Researcher: The target is a Zn-dependent protease from Anaeromyxobacter, possibly just one domain of it. The site is mostly loops, with a little helix, and mixes hydrophobic and charged side chains.

The target sequence is: MAAPSHVLLIGLGNVGPKTLAEAAQALRDVYGLASKAGPSLDRPQYAFNKDRGQYHAPAIVRRLAALRAGAGGVPVLGVVDVDLFLPDAAYVLGDADRDAGAAVYSVSRLGAADPALARRRIQVEAVHGVGHLLGLSHCLDFRCAMFLSRDAADSDRKGPGLCASCRTSLARP

The starting design, a 64-residue minibinder, is: MKDYSFLESYSIEELKEAIELLKEKLKKSIKKAEKYGASEEEEQYINDLKEGIKEAKRVLKEKQ

Modelled complex:
Amino acid sequence: MAAPSHVLLIGLGNVGPKTLAEAAQALRDVYGLASKAGPSLDRPQYAFNKDRGQYHAPAIVRRLAALRAGAGGVPVLGVVDVDLFLPDAAYVLGDADRDAGAAVYSVSRLGAADPALARRRIQVEAVHGVGHLLGLSHCLDFRCAMFLSRDAADSDRKGPGLCASCRTSLARP
Amino acid sequence: MKDYSFLESYSIEELKEAIELLKEKLKKSIKKAEKYGASEEEEQYINDLKEGIKEAKRVLKEKQ
Repeated sequence: MAAPSHVLLIGLGNVGPKTLAEAAQALRDVYGLASKAGPSLDRPQYAFNKDRGQYHAPAIVRRLAALRAGAGGVPVLGVVDVDLFLPDAAYVLGDADRDAGAAVYSVSRLGAADPALARRRIQVEAVHGVGHLLGLSHCLDFRCAMFLSRDAADSDRKGPGLCASCRTSLARP
Repeated sequence: MKDYSFLESYSIEELKEAIELLKEKLKKSIKKAEKYGASEEEEQYINDLKEGIKEAKRVLKEKQ
């Protein structure tokens, strides 16, 4: 299976160009993937759950997967400014569907007073989401971007880079 | 086959931290599975956590 030529990077809601640029930089640094800007989309109100006050991540991923078909089948990464959930969790930072080729993550819980920390959080989550689309599973090395992070504190223990084992997994057909 | 060789690169302090982090992840994952059920992927993750904790304890003992 051929490696993708680029990632389609899509902001949903009020996601500024700086955030998208920081995500794109990490995808280039870690995966060697160029990013192309997709359409800027509105907040995904179709995914909103009134009782939770949150947005259903799989619904957003499904919509992004539909855009993938029109974009030549490259991986799609969405970045949202709203809080996400899965039915089995109080919230999630992101969600990915490898078969559909789309992932999403939220920056709503990634803010920090230290801009360098906020940037690192944005970058870690971008690498994590695309890592799933490239076939990586969660890693138990807490220094690796593929370590499962359930909140920003978990994300702070890792950088956007991959451990040697995850890098080796990417190299296998 | 899971590769736990990264644990050999951890210091004693990092191994102690890893054990506590993995135990916390395991406890939360089991509680979530009991409440909501677990997919095959989630069951595999729970098993990986159990194995990872066991391996981290082994490596820690060897370094002490």

How do they meet?

Modeller: Every structure and effect here is a prediction, with no binding measurements behind it. The binder has three helices. The first helix and the loop after it lie against target Leu140 through Arg143. The second runs past target Phe142, Arg157, Phe147 and Asp154 to Asp88, and the third reaches target Leu148. Each candidate is compared with the reference, meaning the best design so far.

Researcher: What does K25L do, in the binder's second helix?

Modeller: The modelled interface improves greatly. Binder Lys25 packs on target Phe147 and forms a salt bridge with Asp154. Leucine gives up the bridge, keeps Phe147 and adds packing on target Arg150, while binder Tyr45 gains contact with target His138. A nonpolar side chain probably suits the aromatic ring and the arginine's hydrocarbon stem better than a positive charge does. This candidate becomes the reference.

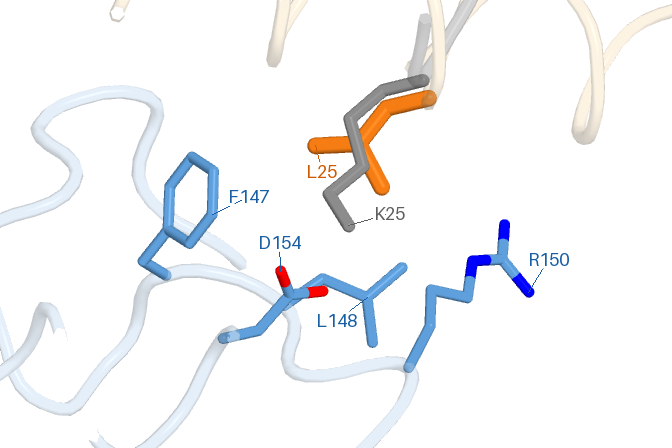
K25L beside target Phe147, Leu148, Arg150 and Asp154, with the old side chain gray, the new one orange and target residues blue. Dashes in these pictures mark polar contacts in a single prediction; the text follows the consensus of the predictions, so the two can differ.

Researcher: And K32P, further along that helix?

Modeller: It is predicted to be very damaging. Binder Lys32 packs and pairs with target Asp88, whereas proline makes no lasting contact. The binder shifts, finding some new contacts but losing others, including the hydrogen bond from its Tyr10 to the backbone of target Phe142. Besides removing the charge, proline may distort the helix.

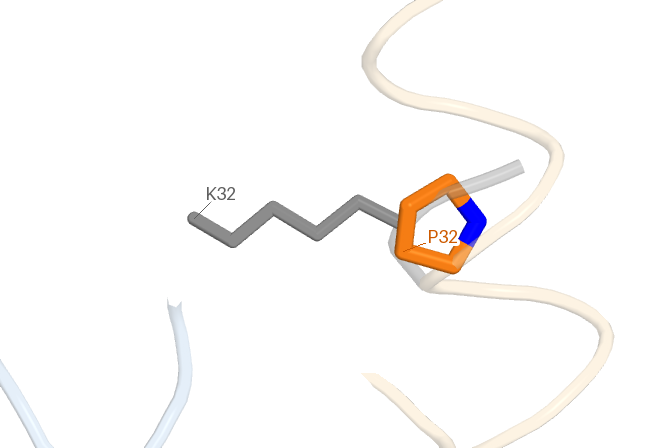
K32P, with the old binder laid onto the new pose and no target residue near enough to draw.

Researcher: What about E14Q, near the start of the same helix?

Modeller: That candidate ranks far lower. Binder Glu14 rests on target Phe142 and forms a salt bridge with Arg143. Glutamine, similar in shape but neutral, keeps only the packing, which suggests that the charge matters in this reference.

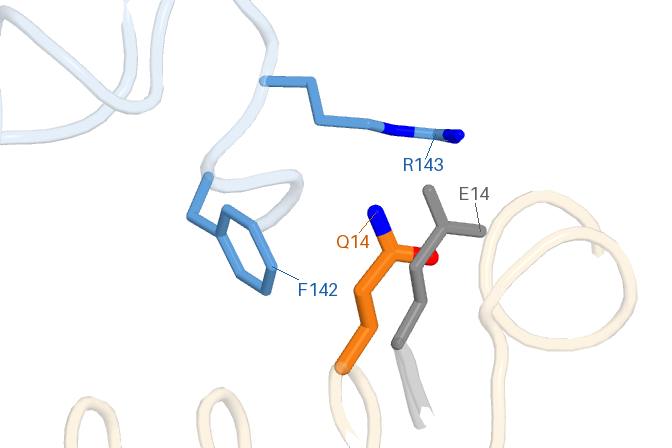
E14Q with target Phe142 and Arg143.

Researcher: How does L25W compare?

Modeller: It is predicted to be tolerated, ranking about level. Binder Trp25 keeps leucine's contact with target Arg150 and trades Phe147 for Leu148, packing on it and hydrogen bonding to its backbone. Binder Glu17 also gains contact with target Phe142. The position seems to accept hydrophobic side chains of quite different sizes. The reference keeps leucine.

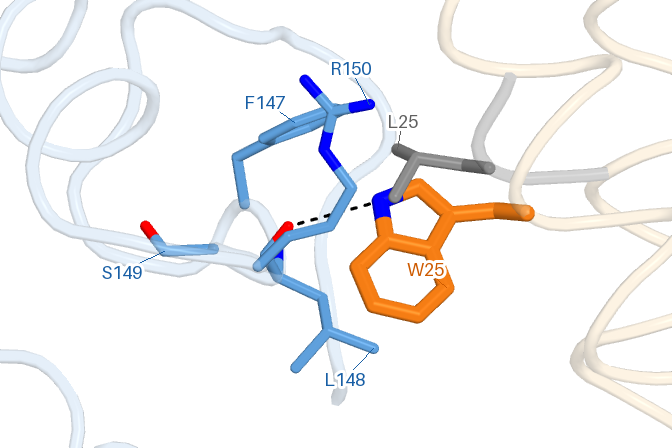
L25W among target Phe147, Leu148, Ser149 and Arg150.

Researcher: What happens with S9K, in the first helix?

Modeller: The calculation strongly disfavors it. In the reference, binder Ser9 only grazes target Arg143, and lysine finds no stable partner. So small a contact loss hardly explains the result, though a long, positive side chain may sit poorly near the arginine.

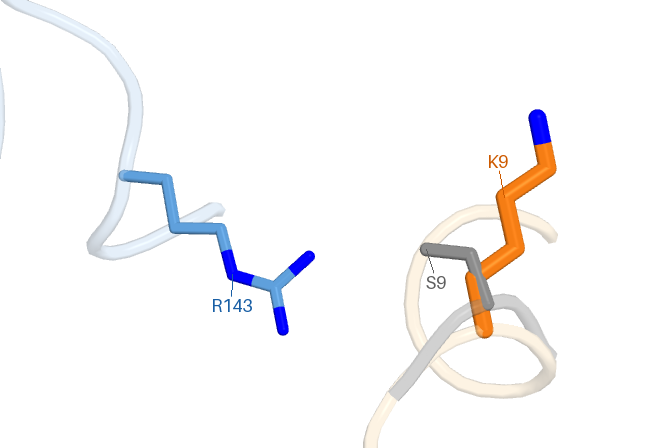
S9K near target Arg143.

Researcher: And S9N together with E17D?

Modeller: The pair is predicted to be very harmful. Binder Ser9 brushes target Arg143 and binder Glu17 forms a salt bridge with target Arg157, but the candidate has no reliable placement. Aspartate might be too short for that bridge, although the effects of the two mutations cannot be separated.

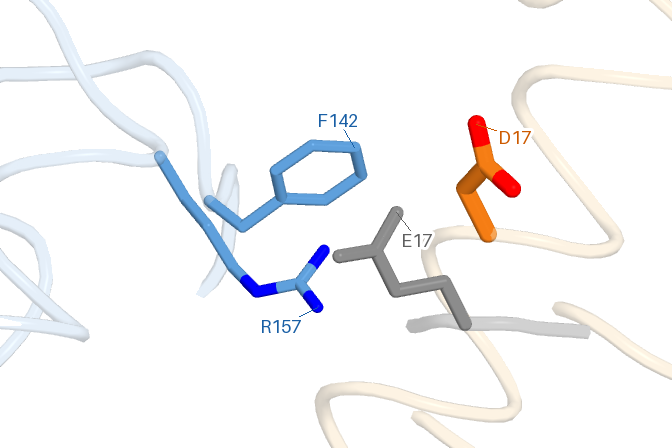
E17D, one mutation of the pair, with target Phe142 and Arg157.

Researcher: What does reversing a charge with K32E do?

Modeller: The modelled interface deteriorates sharply. Binder residue 32 leaves target Asp88 and pairs with Arg150 instead. Binder Lys28 gains a bridge to target Asp151, and binder Tyr36 meets target Ala89 and Ala90, but packing on target His138, Leu140 and Phe142 is reduced. Proline and glutamate both forfeit the Asp88 pairing, so that link plausibly helps hold the binder in position.

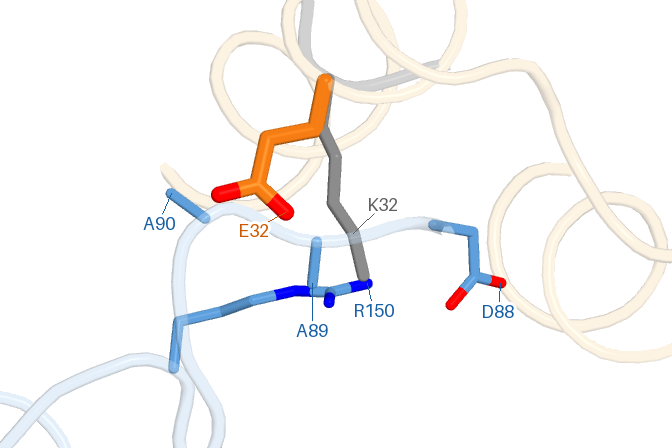
K32E with target Asp88, Ala89, Ala90 and Arg150, the old binder laid onto the new pose.

Researcher: How about L21E, midway along the second helix?

Modeller: It ranks much lower. Binder Leu21 packs on target Phe142 and Arg157. Glutamate loses that packing and lies near the negative charge of target Asp154. Lost hydrophobic contact and repulsion probably both contribute.

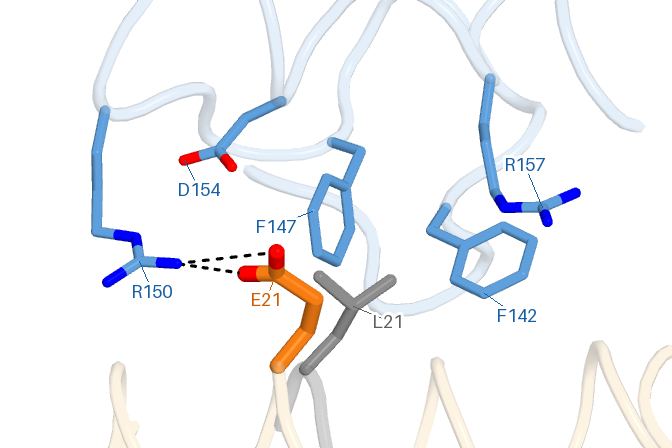
L21E among target Phe142, Phe147, Arg150, Asp154 and Arg157.

Researcher: What about Y10F, in the loop after the first helix?

Modeller: It is heavily disfavored by the calculation. Binder Tyr10 hydrogen bonds to target Asp141 and the backbone of Phe142, and packs on Phe142 and Arg143. With phenylalanine, the binder's position becomes uncertain. Only the hydroxyl is removed, so its hydrogen bonding appears central.

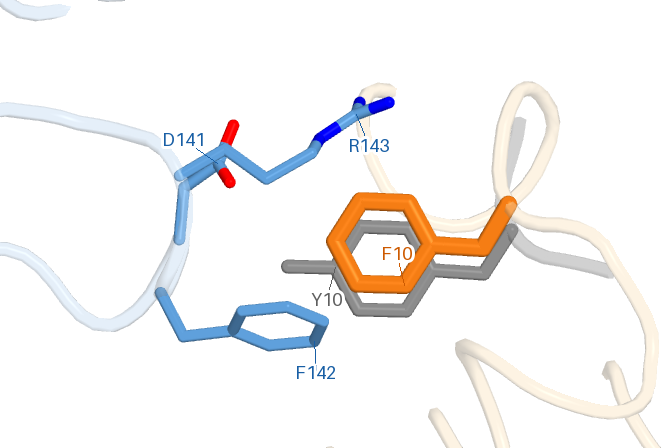
Y10F beside target Asp141, Phe142 and Arg143.

Researcher: And G52W, in the third helix?

Modeller: That mutation is predicted to be highly damaging. Binder Gly52 lies just within reach of target Leu140, and tryptophan leaves no trustworthy model of the complex. There may be no room for its rings, either against the target or between the binder's helices.

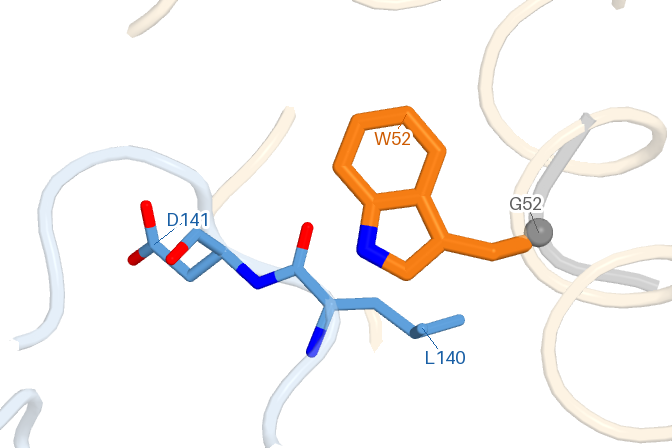
G52W near target Leu140 and Asp141, the variant laid onto the earlier design's pose.

Researcher: How does E14Y fare?

Modeller: It ranks far below the reference. Binder Glu14 contacts target Phe142 and pairs with Arg143, while the tyrosine candidate cannot be placed with confidence. Like glutamine, tyrosine lacks the negative charge, and an aromatic ring apparently does not compensate.

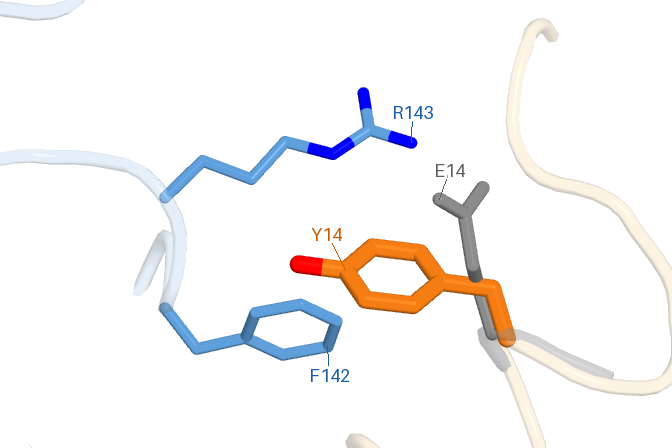
E14Y with target Phe142 and Arg143, the variant laid onto the earlier design's pose.

Researcher: What about Y10W?

Modeller: It is predicted to be very harmful. The binder has no dependable pose once Tyr10 and its bonds to target Asp141 and Phe142 are gone. Tryptophan can donate a hydrogen bond, but with different geometry. Taken with the phenylalanine result, this points to a need for tyrosine's precisely placed hydroxyl.

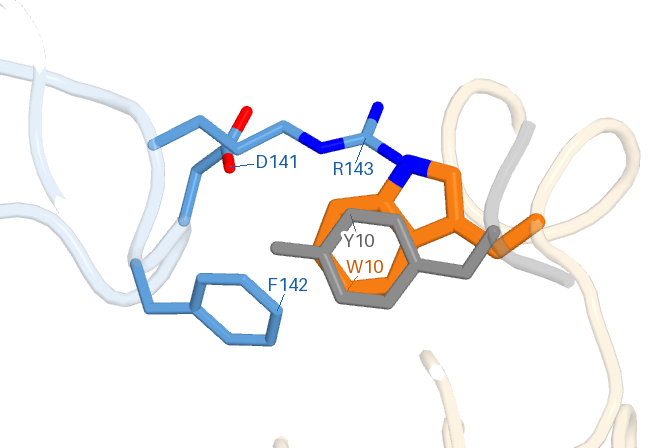
Y10W with target Asp141, Phe142 and Arg143, the variant laid onto the earlier design's pose.

Researcher: And L22I, in the second helix?

Modeller: The candidate ranks lower. Binder Leu22 packs on target Leu140, which isoleucine scarcely reaches. Isoleucine branches closer to the backbone, so it probably puts less of its bulk across the gap.

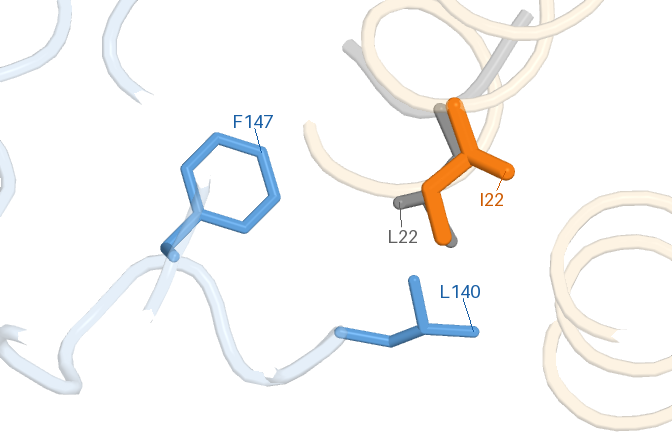
L22I near target Leu140 and Phe147.

Researcher: What does F6N do, in the first helix?

Modeller: The calculation disfavors it by a wide margin. Binder Phe6 lies against target Leu140 and Asp141, and with asparagine no convincing pose emerges. A small polar group is likely a poor substitute for the ring covering that stretch of loop.

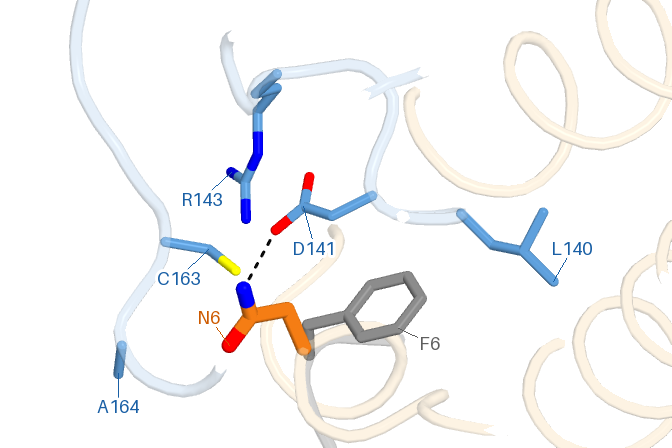
F6N with target Leu140, Asp141, Arg143, Cys163 and Ala164.

Researcher: How about S29A, in the second helix?

Modeller: It is predicted to be helpful. Neither serine nor alanine at this binder position touches the target consistently, so contacts do not explain the gain. Alanine favors helices more than serine and may steady this one. The new reference carries K25L and S29A.

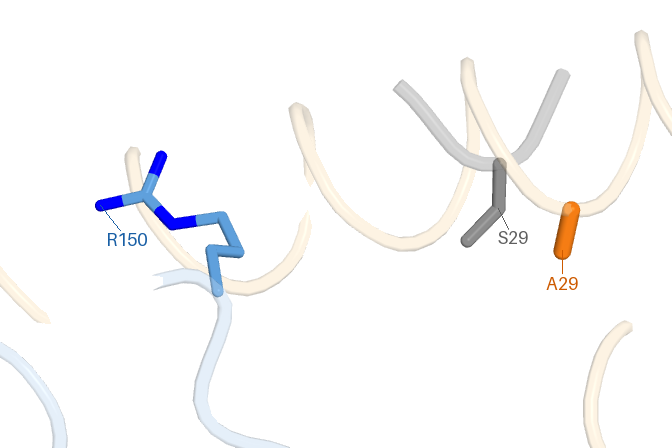
S29A near target Arg150.

Researcher: What does E14Q do on this reference?

Modeller: It again ranks far lower. Binder Glu14 still packs on target Phe142 and bridges to Arg143 in the reference, and this time the glutamine candidate has no reliable placement. Alanine at binder position 29 does not seem to make the charge dispensable.

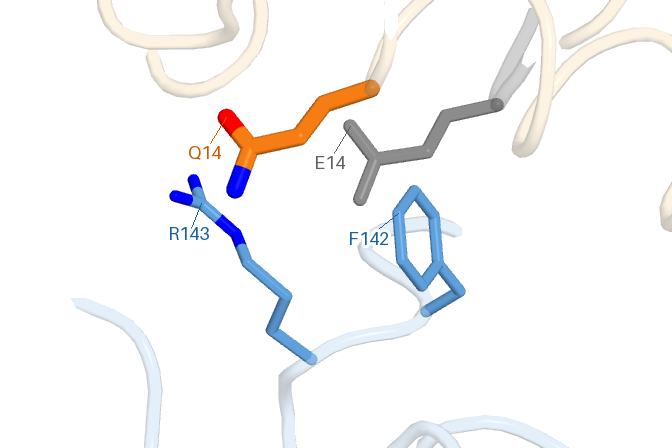
E14Q on the Ala29 design, with target Phe142 and Arg143.

Researcher: And E14Q combined with L22Y?

Modeller: Together they are predicted to be advantageous. Binder Gln14 keeps its contact with target Phe142 but lacks the Arg143 bridge. Binder Tyr22 packs on target Leu140, as leucine does, and adds a hydrogen bond to its backbone. Binder Tyr4 also gains packing on Leu140. Since E14Q alone is damaging on the same reference, the tyrosine appears to make the difference, perhaps by securing the same target loop from another point. There is no candidate with L22Y alone, so whether glutamine contributes is unknown. Both mutations are carried forward.

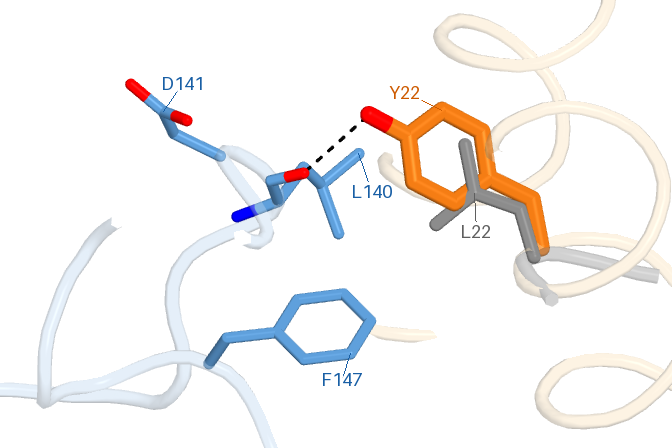
L22Y, one mutation of the pair, with target Leu140, Asp141 and Phe147.

Researcher: Which design is best overall?

Modeller: The one with E14Q, L22Y, K25L and S29A. It ranks far above the start, and its interface is predicted with confidence.

Its sequence is: MKDYSFLESYSIEQLKEAIELYKELLKKAIKKAEKYGASEEEEQYINDLKEGIKEAKRVLKEKQ

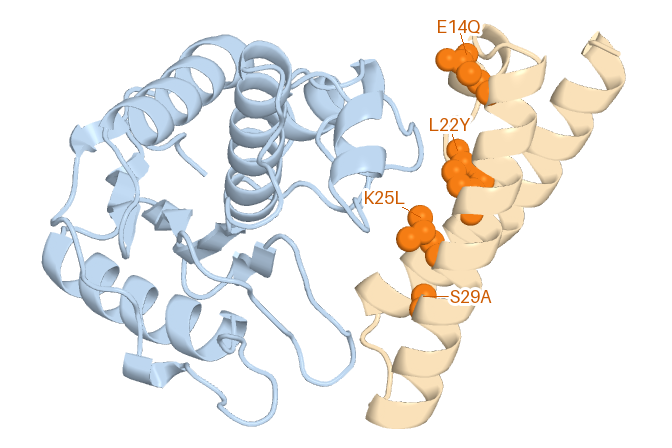
The final complex, with the target pale blue, the binder pale orange and side chains that differ from the start as orange spheres.

Researcher: So what does this target want from a binder?

Modeller: The predictions favor a close hold on the target loop from Leu140 to Arg143. On the binder, that means Phe6 for packing, Tyr10 for its hydroxyl, and at position 22 a side chain that reaches Leu140, with tyrosine also bonding to its backbone. They favor hydrophobic residues at binder positions 21 and 25: leucine against target Phe142, and leucine or tryptophan by target Phe147, Leu148 and Arg150. Around that core, they favor binder Lys32 opposite target Asp88, and alanine at binder position 29. Binder Glu17 stays paired with target Arg157, though its role is never isolated.

The calculation disfavors, on the binder, lysine at 9, other aromatics at 10, a small polar residue at 6, an acid at 21, isoleucine at 22, proline or glutamate at 32, and tryptophan at 52. Removing the charge of binder Glu14 is also disfavored, except for glutamine in the company of Tyr22.